Substitutions at an antibody interface with a Syntrophomonadaceae toxin

The target, a toxin from Syntrophomonadaceae or possibly one domain of it: MADGEVRPRSEVISYLQDIHAKLMLDKINNLIIWPRADRKNERCMEELGLRHNDVADILQSLDEKHYHETVPDFDFPGERLWVFLYQYYEHVLYIKIKLRARVICVSFHGNEYED

The starting antibody Fv: VH: EVQLVQSGAEVKKPGASVKVSCKASGYTFTGGDMYWVRQAPGQGLEWIGEIDPKHGYTNFNEKFKSRATLTVDTSTSTAYLELSSLRSEDTAVYYCARGGKLRYWGQGTLVTVSS VL: DIQMTQSPSSLSASVGDRVTITCKASQNVYQALAWFQQKPGKAPKGLIYSADDLQSGVPSRFSGSGSGTDFTLTISSLQPEDFATYYCQQYQSIEGTFGQGTKVEIK

Backbone model:
Amino acid sequence: MADGEVRPRSEVISYLQDIHAKLMLDKINNLIIWPRADRKNERCMEELGLRHNDVADILQSLDEKHYHETVPDFDFPGERLWVFLYQYYEHVLYIKIKLRARVICVSFHGNEYED
Amino acid sequence: EVQLVQSGAEVKKPGASVKVSCKASGYTFTGGDMYWVRQAPGQGLEWIGEIDPKHGYTNFNEKFKSRATLTVDTSTSTAYLELSSLRSEDTAVYYCARGGKLRYWGQGTLVTVSS
Amino acid sequence: DIQMTQSPSSLSASVGDRVTITCKASQNVYQALAWFQQKPGKAPKGLIYSADDLQSGVPSRFSGSGSGTDFTLTISSLQPEDFATYYCQQYQSIEGTFGQGTKVEIK
Repeated sequence: MADGEVRPRSEVISYLQDIHAKLMLDKINNLIIWPRADRKNERCMEELGLRHNDVADILQSLDEKHYHETVPDFDFPGERLWVFLYQYYEHVLYIKIKLRARVICVSFHGNEYED
Repeated sequence: EVQLVQSGAEVKKPGASVKVSCKASGYTFTGGDMYWVRQAPGQGLEWIGEIDPKHGYTNFNEKFKSRATLTVDTSTSTAYLELSSLRSEDTAVYYCARGGKLRYWGQGTLVTVSS
Repeated sequence: DIQMTQSPSSLSASVGDRVTITCKASQNVYQALAWFQQKPGKAPKGLIYSADDLQSGVPSRFSGSGSGTDFTLTISSLQPEDFATYYCQQYQSIEGTFGQGTKVEIK
């Protein structure tokens, strides 16, 4: 079990630029909201009244100040997931993404919930 | 003007491999993903996979994952699909497609697999 | 993994008729759904993306609706050039799957 690590600011900025470029091409086609078995992403979206496009807009709003850490992807060895904390009204959203041809949003839920 | 020009028709025997090319022009080749779709005679459309030319990431339909290879040559702005261990059911028109919302399609490449 | 089922498999209609084609996803795809038109011997042409957004240059008689699992393509007044096979495609999963197609024949 590997702990998360913090990547250099310039690397985070470059990574976010690639994410934003994908979403600028096509918010819907280039964003997969991962269908977790526990349904946390879907439930969070339902509770906050967010649609797929709204999640894409939130990801477009991320910058390096939201960055928290980078963690290994246990389901895909050798791949990494980038974690951001984003203030949305009274909620702090735990957002975990990777870029793999399309943007894959693995986690999108309140930070108070176990990921 | 965005154009995708594919290689010509191929006739192959079972067990062989085929490599279809897709030359892109009219845009920055590394600025978006290339998608591959096929259509067997009289049948519907089937997604094969995608490649991110900038990063080299690929995603595949699980059906093809063990037999398909997607590559790019950025110096010639050309994408390639290679399908190995061909069977008669691989007879189809193979398309490359690109752009948000799959707006740009190649003309198709007929691959016929027969003994 | 996400299966797309279109109805009907084929239909015949007259010029001027309202035509409705449906597409059902086996699980929630939000609005990540596209519609394509394909004429014989040609590559598919995109009509609708994001469930209800019309592609540039597509006639306004085409419209899409739905979200989640149930989607509809409507042609408000069928024209002779609308003879084609229509496909839906979901792209919420990595394997962007297509429906089996609906053939529209003009009487």

The site combines charged helical residues of the target (Asp18, Lys22, Glu42), a loop carrying Ile28 and Asn29, a hydrophobic stretch at Ile32 to Trp34, and the segment from Leu99 to Arg102. Initially the heavy chain faces Asp18, Lys22 and Leu99 to Ala101, the light chain faces Ile28, Ile33, Glu42, Met45 and His52, and both reach Asn29 and Arg102.

Every structure and outcome here is a prediction, with no binding measurement behind it. Numbering runs sequentially along each chain, and residues without a heavy-chain or light-chain label belong to the target. Each trial is compared with the parent sequence, the best design up to that point.

1. Heavy-chain Y57S removes a CDR-H2 ring that packs against target Leu99 and Arg100. The variant ranks far lower, and no reliable pose emerges. In this background, losing that broad packing surface apparently costs more than a small hydroxyl can recover.

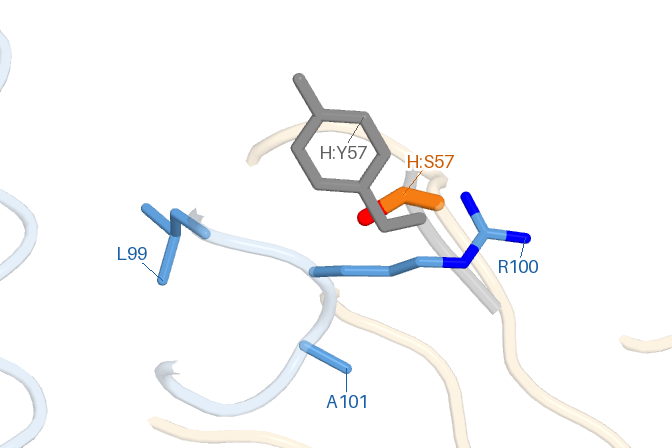
Heavy-chain Y57S laid onto the parent's pose near target Leu99, Arg100 and Ala101, with the old side chain gray, the new one orange and target residues blue. In every panel, a dashed line is a polar contact in that particular model; the text counts only contacts that most of the models share.

2. Light-chain L33Y changes a CDR-L1 leucine that has no consistent contact with the target. It ranks better and becomes the parent sequence. The tyrosine makes no steady contact either, but light-chain Gln92 now packs on target Ile32, and light-chain Ile94 on Ile104. The effect is probably indirect, perhaps through the way CDR-L1 supports the neighbouring CDR-L3.

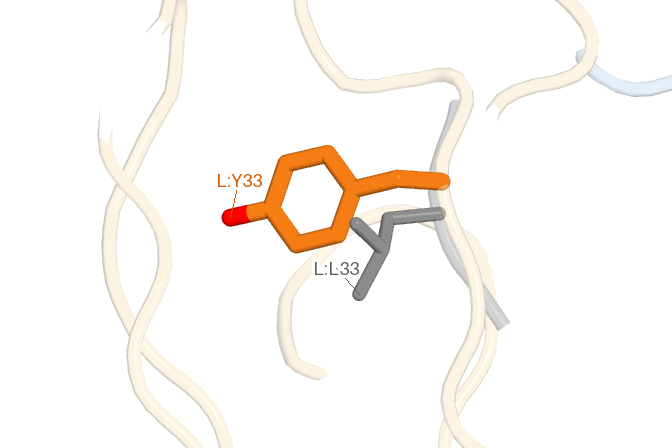
Light-chain L33Y, with no target residue near enough to draw.

3. Heavy-chain D33E lengthens a CDR-H1 aspartate that forms a salt bridge with target Lys22 and rests against Ala101. The result ranks far worse, with no dependable placement of the antibody. Since the charge is unchanged, the likely trouble is reach: an extra methylene may not fit between those target residues.

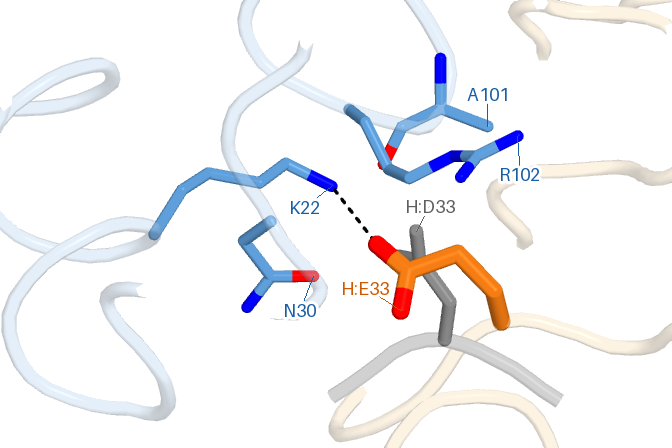
Heavy-chain D33E beside target Lys22, Asn30, Ala101 and Arg102.

4. Heavy-chain D33E/G100T is combined with light-chain Y30W. Heavy-chain Asp33 pairs with target Lys22, heavy-chain Gly100 grazes Asp26 and Asn29, and light-chain Tyr30 lies against Ile33, Glu42 and Met45. This combination ranks far lower and leaves the pose uncertain. D33E does as much by itself, so we learn little about the other substitutions.

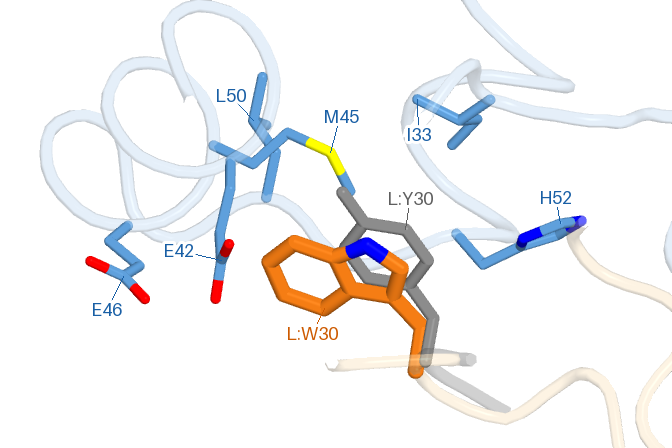
Light-chain Y30W among target Ile33, Glu42, Met45 and His52.

5. Heavy-chain D33N swaps the carboxylate that pairs with target Lys22 for an amide of similar size. The ranking is about level, and the parent sequence stays. Asparagine hydrogen-bonds to Lys22 and the Ala101 backbone, while heavy-chain Glu50 gains packing on Arg102. These contacts plausibly offset the lost salt bridge, suggesting that length matters more than charge here.

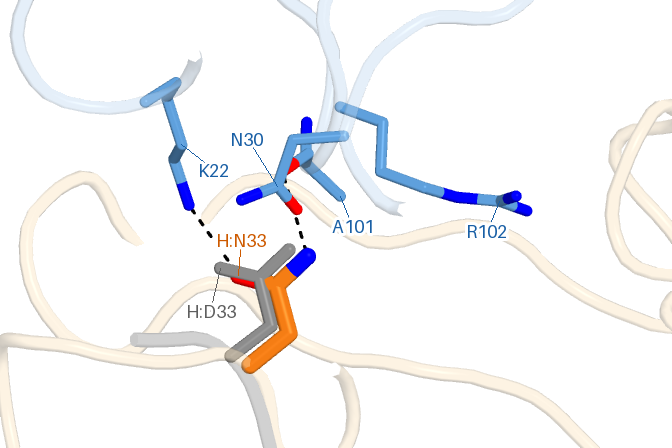
Heavy-chain D33N with target Lys22, Asn30, Ala101 and Arg102.

6. Heavy-chain G31V/D33F/H55G alters a glycine that skims target Leu25, the aspartate paired with Lys22, and a histidine that packs on and hydrogen-bonds to Asp18. It ranks far worse, and no convincing complex is predicted. Removing polar partners for both Lys22 and Asp18 while adding bulk could explain this, though no single substitution can be blamed.

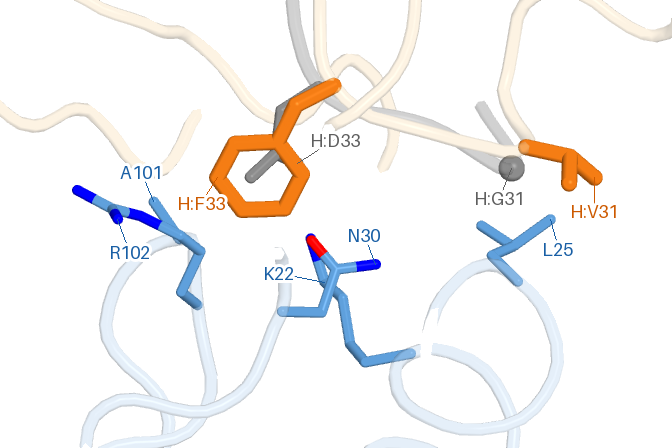
Heavy-chain D33F and G31V laid onto the parent's pose near target Lys22, Leu25 and Ala101.

7. Light-chain Y91R replaces a CDR-L3 tyrosine that packs on target Ile28 and Asn29 and hydrogen-bonds through its backbone to Arg102. The variant ranks about the same and is not kept. Arginine retains the Asn29 packing and the backbone bond, but brings positive charge near Arg102. Light-chain Gln31 gains packing on Ile28, and the light-chain Tyr49 backbone bonds to Asn29. Meanwhile heavy-chain Tyr35 loses its bond to Asn29, and light-chain Asn28 its packing on Glu42. Gains and losses seem to cancel.

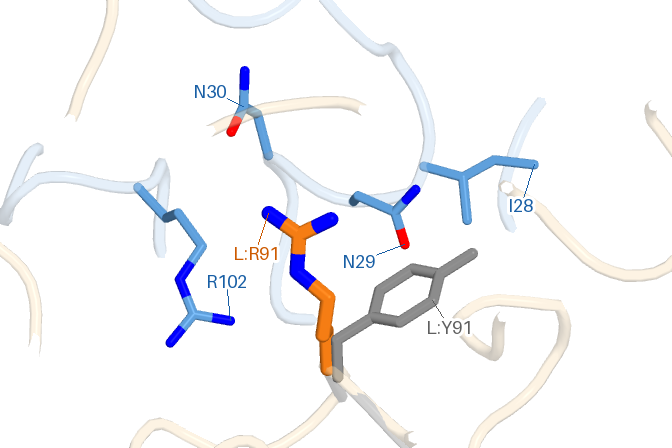
Light-chain Y91R near target Ile28, Asn29, Asn30 and Arg102.

8. Heavy-chain G31T/Y35F comes with light-chain A32Y. Heavy-chain Gly31 only brushes target Leu25, heavy-chain Tyr35 hydrogen-bonds to Asn29, and light-chain Ala32 sits lightly against Ile28 and His52. The design ranks far lower, without a trustworthy pose. The Tyr35 bond disappeared at no net cost in trial 7, so crowding by the enlarged residues is a plausible, though unisolated, cause.

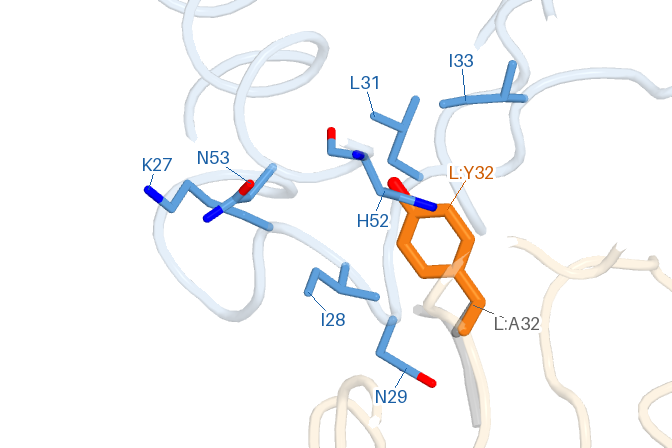
Light-chain A32Y laid onto the parent's pose near target Ile28, Leu31, Ile33 and His52.

9. Light-chain Y91T puts a short polar residue in place of the ring lying on target Ile28 and Asn29. This ranks higher and is carried forward. Threonine hydrogen-bonds to Asn29, packs against it, and keeps the backbone bond to Arg102. As with arginine, heavy-chain Tyr35 loses its Asn29 bond and light-chain Asn28 its Glu42 packing. Threonine probably does better because it gives Asn29 a direct partner without placing a like charge beside Arg102.

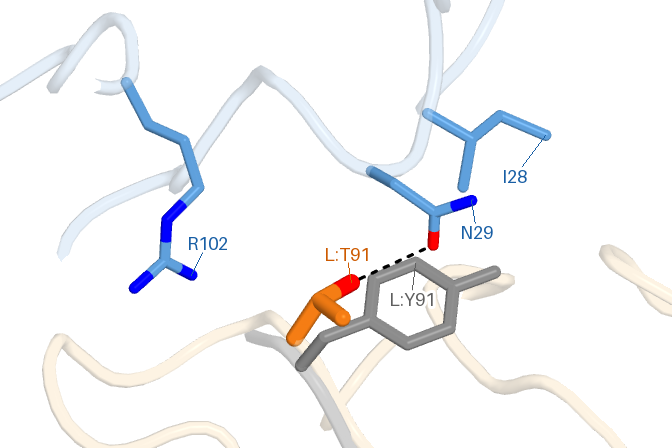
Light-chain Y91T with target Ile28, Asn29 and Arg102.

10. Light-chain S50Q/S93G/I94T changes a serine that packs on target Ile28 and the CDR-L3 residues whose backbones bond to Arg102; light-chain Ile94 also packs on Trp34. The variant ranks worse. The Ile28 contact and backbone bonds survive, but threonine does not keep the Trp34 packing. That lost hydrophobic contact may matter, as may a more flexible glycine-containing loop, and the trial cannot separate them.

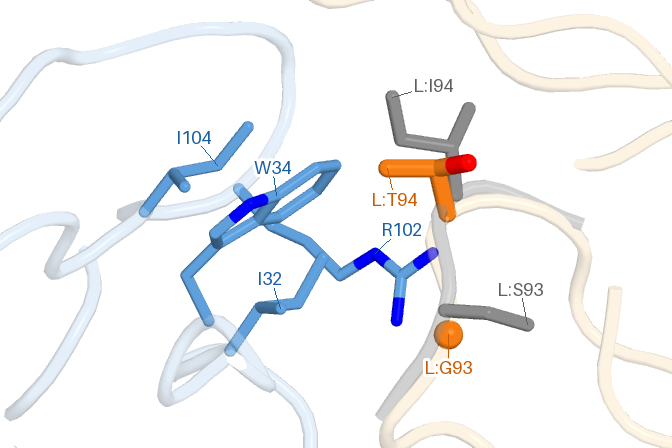
Light-chain I94T and S93G near target Ile32, Trp34, Arg102 and Ile104.

11. Heavy-chain E50D/R98W is joined by light-chain I94D. Heavy-chain Glu50 forms a salt bridge with target Arg102 and packs on Ala101, heavy-chain Arg98 grazes Leu25, and light-chain Ile94 contacts Trp34 and Arg102. Together they rank far worse, and the binding mode is unresolved. A shorter acid might fall short of Arg102, aspartate suits a hydrophobic patch poorly, and tryptophan could disturb the base of CDR-H3. Any of these might contribute.

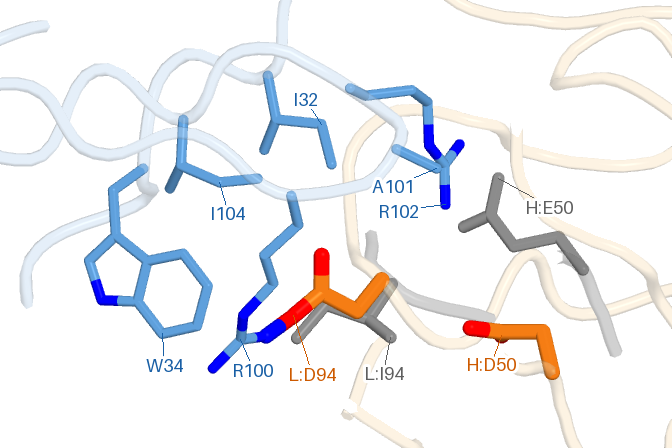
Light-chain I94D and heavy-chain E50D near target Trp34, Ala101, Arg102 and Ile104.

12. Heavy-chain D33N again replaces the aspartate at target Lys22 and Ala101, now in a parent sequence carrying light-chain Thr91. Its rank is essentially unchanged, and it is not adopted. Asparagine bonds to Lys22 and the Ala101 backbone and packs on Ala101, while heavy-chain Arg103 gains a hydrogen bond to Asn29. The amide thus appears interchangeable with the acid in both backgrounds.

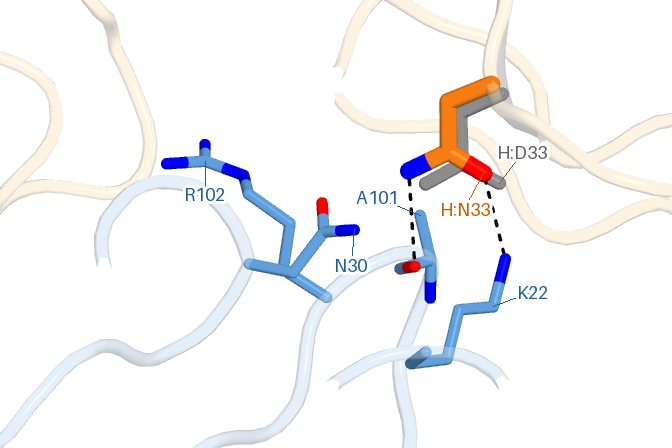
Heavy-chain D33N beside target Lys22, Asn30, Ala101 and Arg102.

13. Heavy-chain D33G deletes the side chain that pairs with target Lys22 and packs on Ala101. The design ranks lower. Glycine makes no persistent target contact, which presumably accounts for the cost. The penalty is milder than with glutamate, suggesting that an empty space here is easier to tolerate than an overlong side chain.

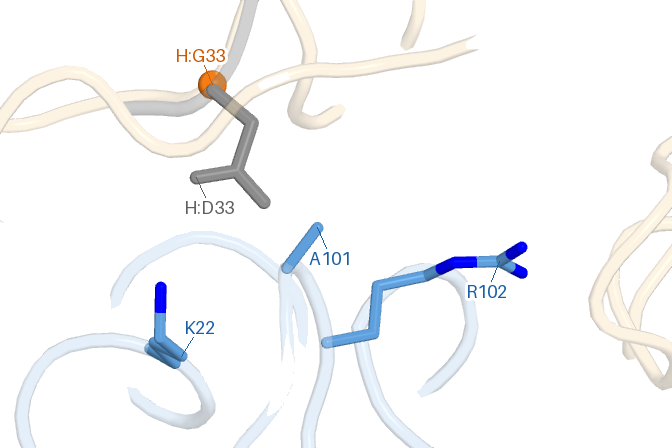
Heavy-chain D33G near target Lys22, Ala101 and Arg102.

14. Light-chain E95D shortens a CDR-L3 glutamate that only just reaches target Arg102. It ranks on a par with the parent sequence, which is retained. Aspartate has no steady target contact, and heavy-chain Lys101 stops packing on Asp26. Neither marginal reach nor that packing seems to contribute much.

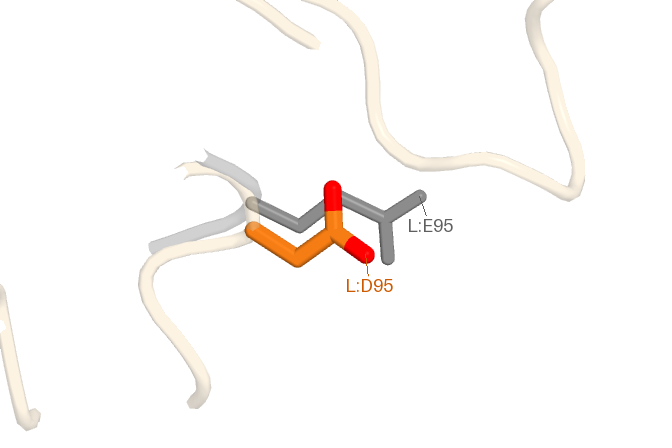
Light-chain E95D, with no target residue within drawing range.

15. Heavy-chain Y57D accompanies light-chain T91G/Q92Y. Heavy-chain Tyr57 covers target Leu99 to Ala101, light-chain Thr91 bonds to Asn29 and Arg102, and light-chain Gln92 packs on Ile32 and Ile33 while bonding to the Ile33 backbone. This set ranks far lower. The aspartate keeps Arg100 and Ala101 but loses Leu99, and the new glycine and tyrosine make only glancing contacts. Light-chain Ile94 gains packing on Ile32, but light-chain Asn28 loses its bond to Glu42. The accumulated loss of hydrogen bonds and packing is the likely cause.

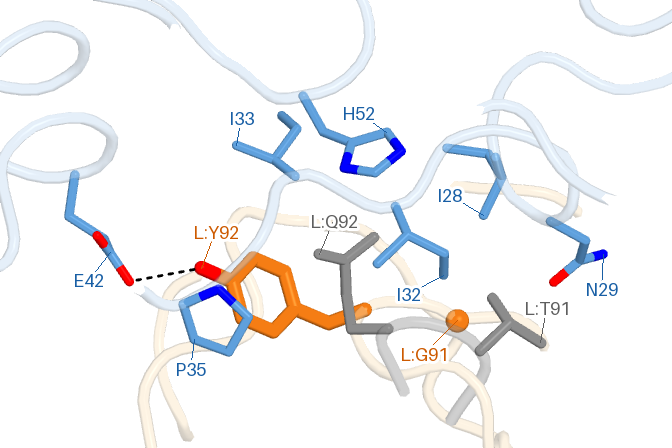
Light-chain Q92Y and T91G near target Asn29, Ile32, Ile33, Glu42 and His52.

16. Light-chain Q31Y replaces a CDR-L1 glutamine in light contact with target Ile28, Arg51, His52 and Asn53. It ranks far worse. The tyrosine packs on Arg51, and the contacts alone do not explain so large a drop. A rigid ring may fit this mostly polar edge less well than a flexible amide.

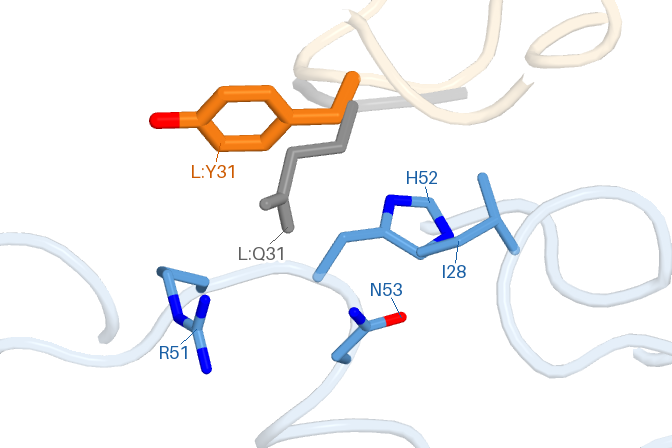
Light-chain Q31Y among target Ile28, Arg51, His52 and Asn53.

17. Light-chain A32F enlarges an alanine that just brushes target Ile28 and His52. The variant ranks far lower and has no well-supported pose. There is probably no room for a ring, which would also fit the result with tyrosine in trial 8. A faint contact need not mean there is a cavity to fill.

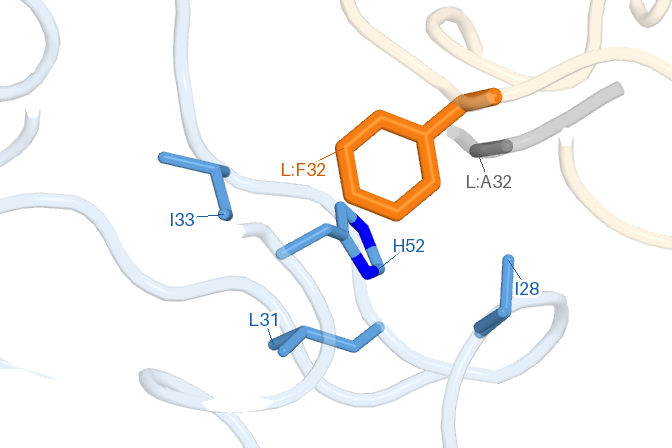
Light-chain A32F laid onto the parent's pose near target Ile28, Leu31, Ile33 and His52.

18. Heavy-chain D33N/Y57S is combined with light-chain G96T. Heavy-chain Asp33 engages target Lys22 and Ala101, heavy-chain Tyr57 packs along Leu99 to Ala101, and light-chain Gly96 has no regular target contact. The combination ranks better and becomes the parent sequence. The asparagine bonds to Lys22 and the Ala101 backbone, the serine packs on Arg100 and also bonds to that backbone, and the threonine grazes Arg102. Heavy-chain Glu50 gains packing on Arg102, while the heavy-chain Thr58 backbone loses a bond to Arg100. Alone, D33N was neutral and Y57S ranked far worse in the starting design; G96T has no separate test. The benefit therefore seems to depend on context, perhaps a polar network around Ala101, and cannot be assigned to one substitution.

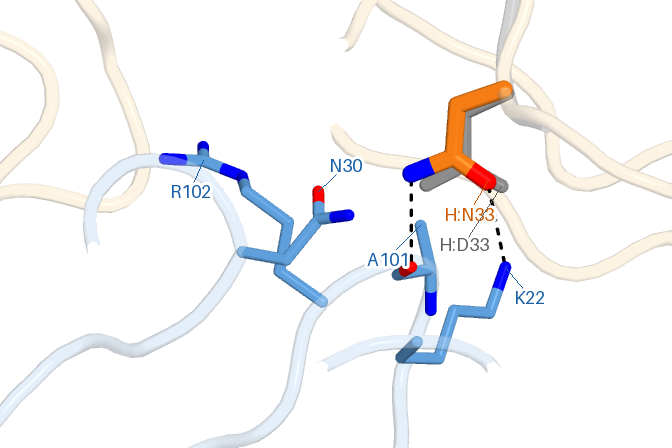
Heavy-chain D33N with target Lys22, Asn30, Ala101 and Arg102.

The best design overall carries heavy-chain D33N/Y57S and light-chain L33Y/Y91T/G96T. It ranks far higher than the starting antibody, and its interface is predicted with confidence.

Its sequence: VH: EVQLVQSGAEVKKPGASVKVSCKASGYTFTGGNMYWVRQAPGQGLEWIGEIDPKHGSTNFNEKFKSRATLTVDTSTSTAYLELSSLRSEDTAVYYCARGGKLRYWGQGTLVTVSS VL: DIQMTQSPSSLSASVGDRVTITCKASQNVYQAYAWFQQKPGKAPKGLIYSADDLQSGVPSRFSGSGSGTDFTLTISSLQPEDFATYYCQQTQSIETTFGQGTKVEIK

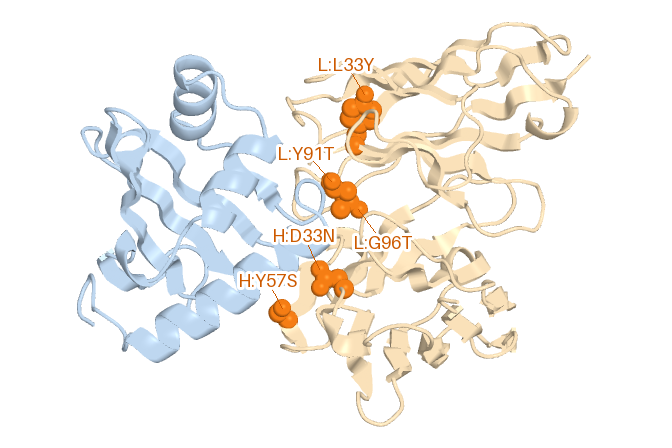
The final complex, with the target pale blue, the antibody pale orange and side chains that differ from the start shown as orange spheres.

The predictions favor short, well-placed polar side chains against this target. At heavy-chain position 33, aspartate or asparagine suits target Lys22, whereas glutamate and glycine rank lower. At light-chain position 91, threonine gives Asn29 a hydrogen-bond partner. Heavy-chain position 57 needs tyrosine's packing in the starting background, but accepts a serine bonded to the Ala101 backbone in the final combination. Away from the contact surface, tyrosine is favored over leucine at light-chain position 33.

Other modelled contacts persist, though none is tested by a lone substitution. Heavy-chain Glu50 and the backbones of light-chain residues 91, 93 and 94 hold target Arg102. Heavy-chain Asp52 pairs with Lys22, heavy-chain Lys54 and His55 engage Asp18, and heavy-chain Asn59 bonds to Arg100. Light-chain Gln92 and Ile94 cover the hydrophobic patch of Ile32, Ile33, Trp34 and Ile104, while light-chain Asn28 and Tyr30 meet Glu42, Met45 and His52.

The predictions favor keeping that charge complementarity and packing, with glutamine at light-chain position 31 and a small residue at 32. They disfavor aromatic rings at either of those positions, extra length at heavy-chain position 33, and combinations that strip several polar contacts at once.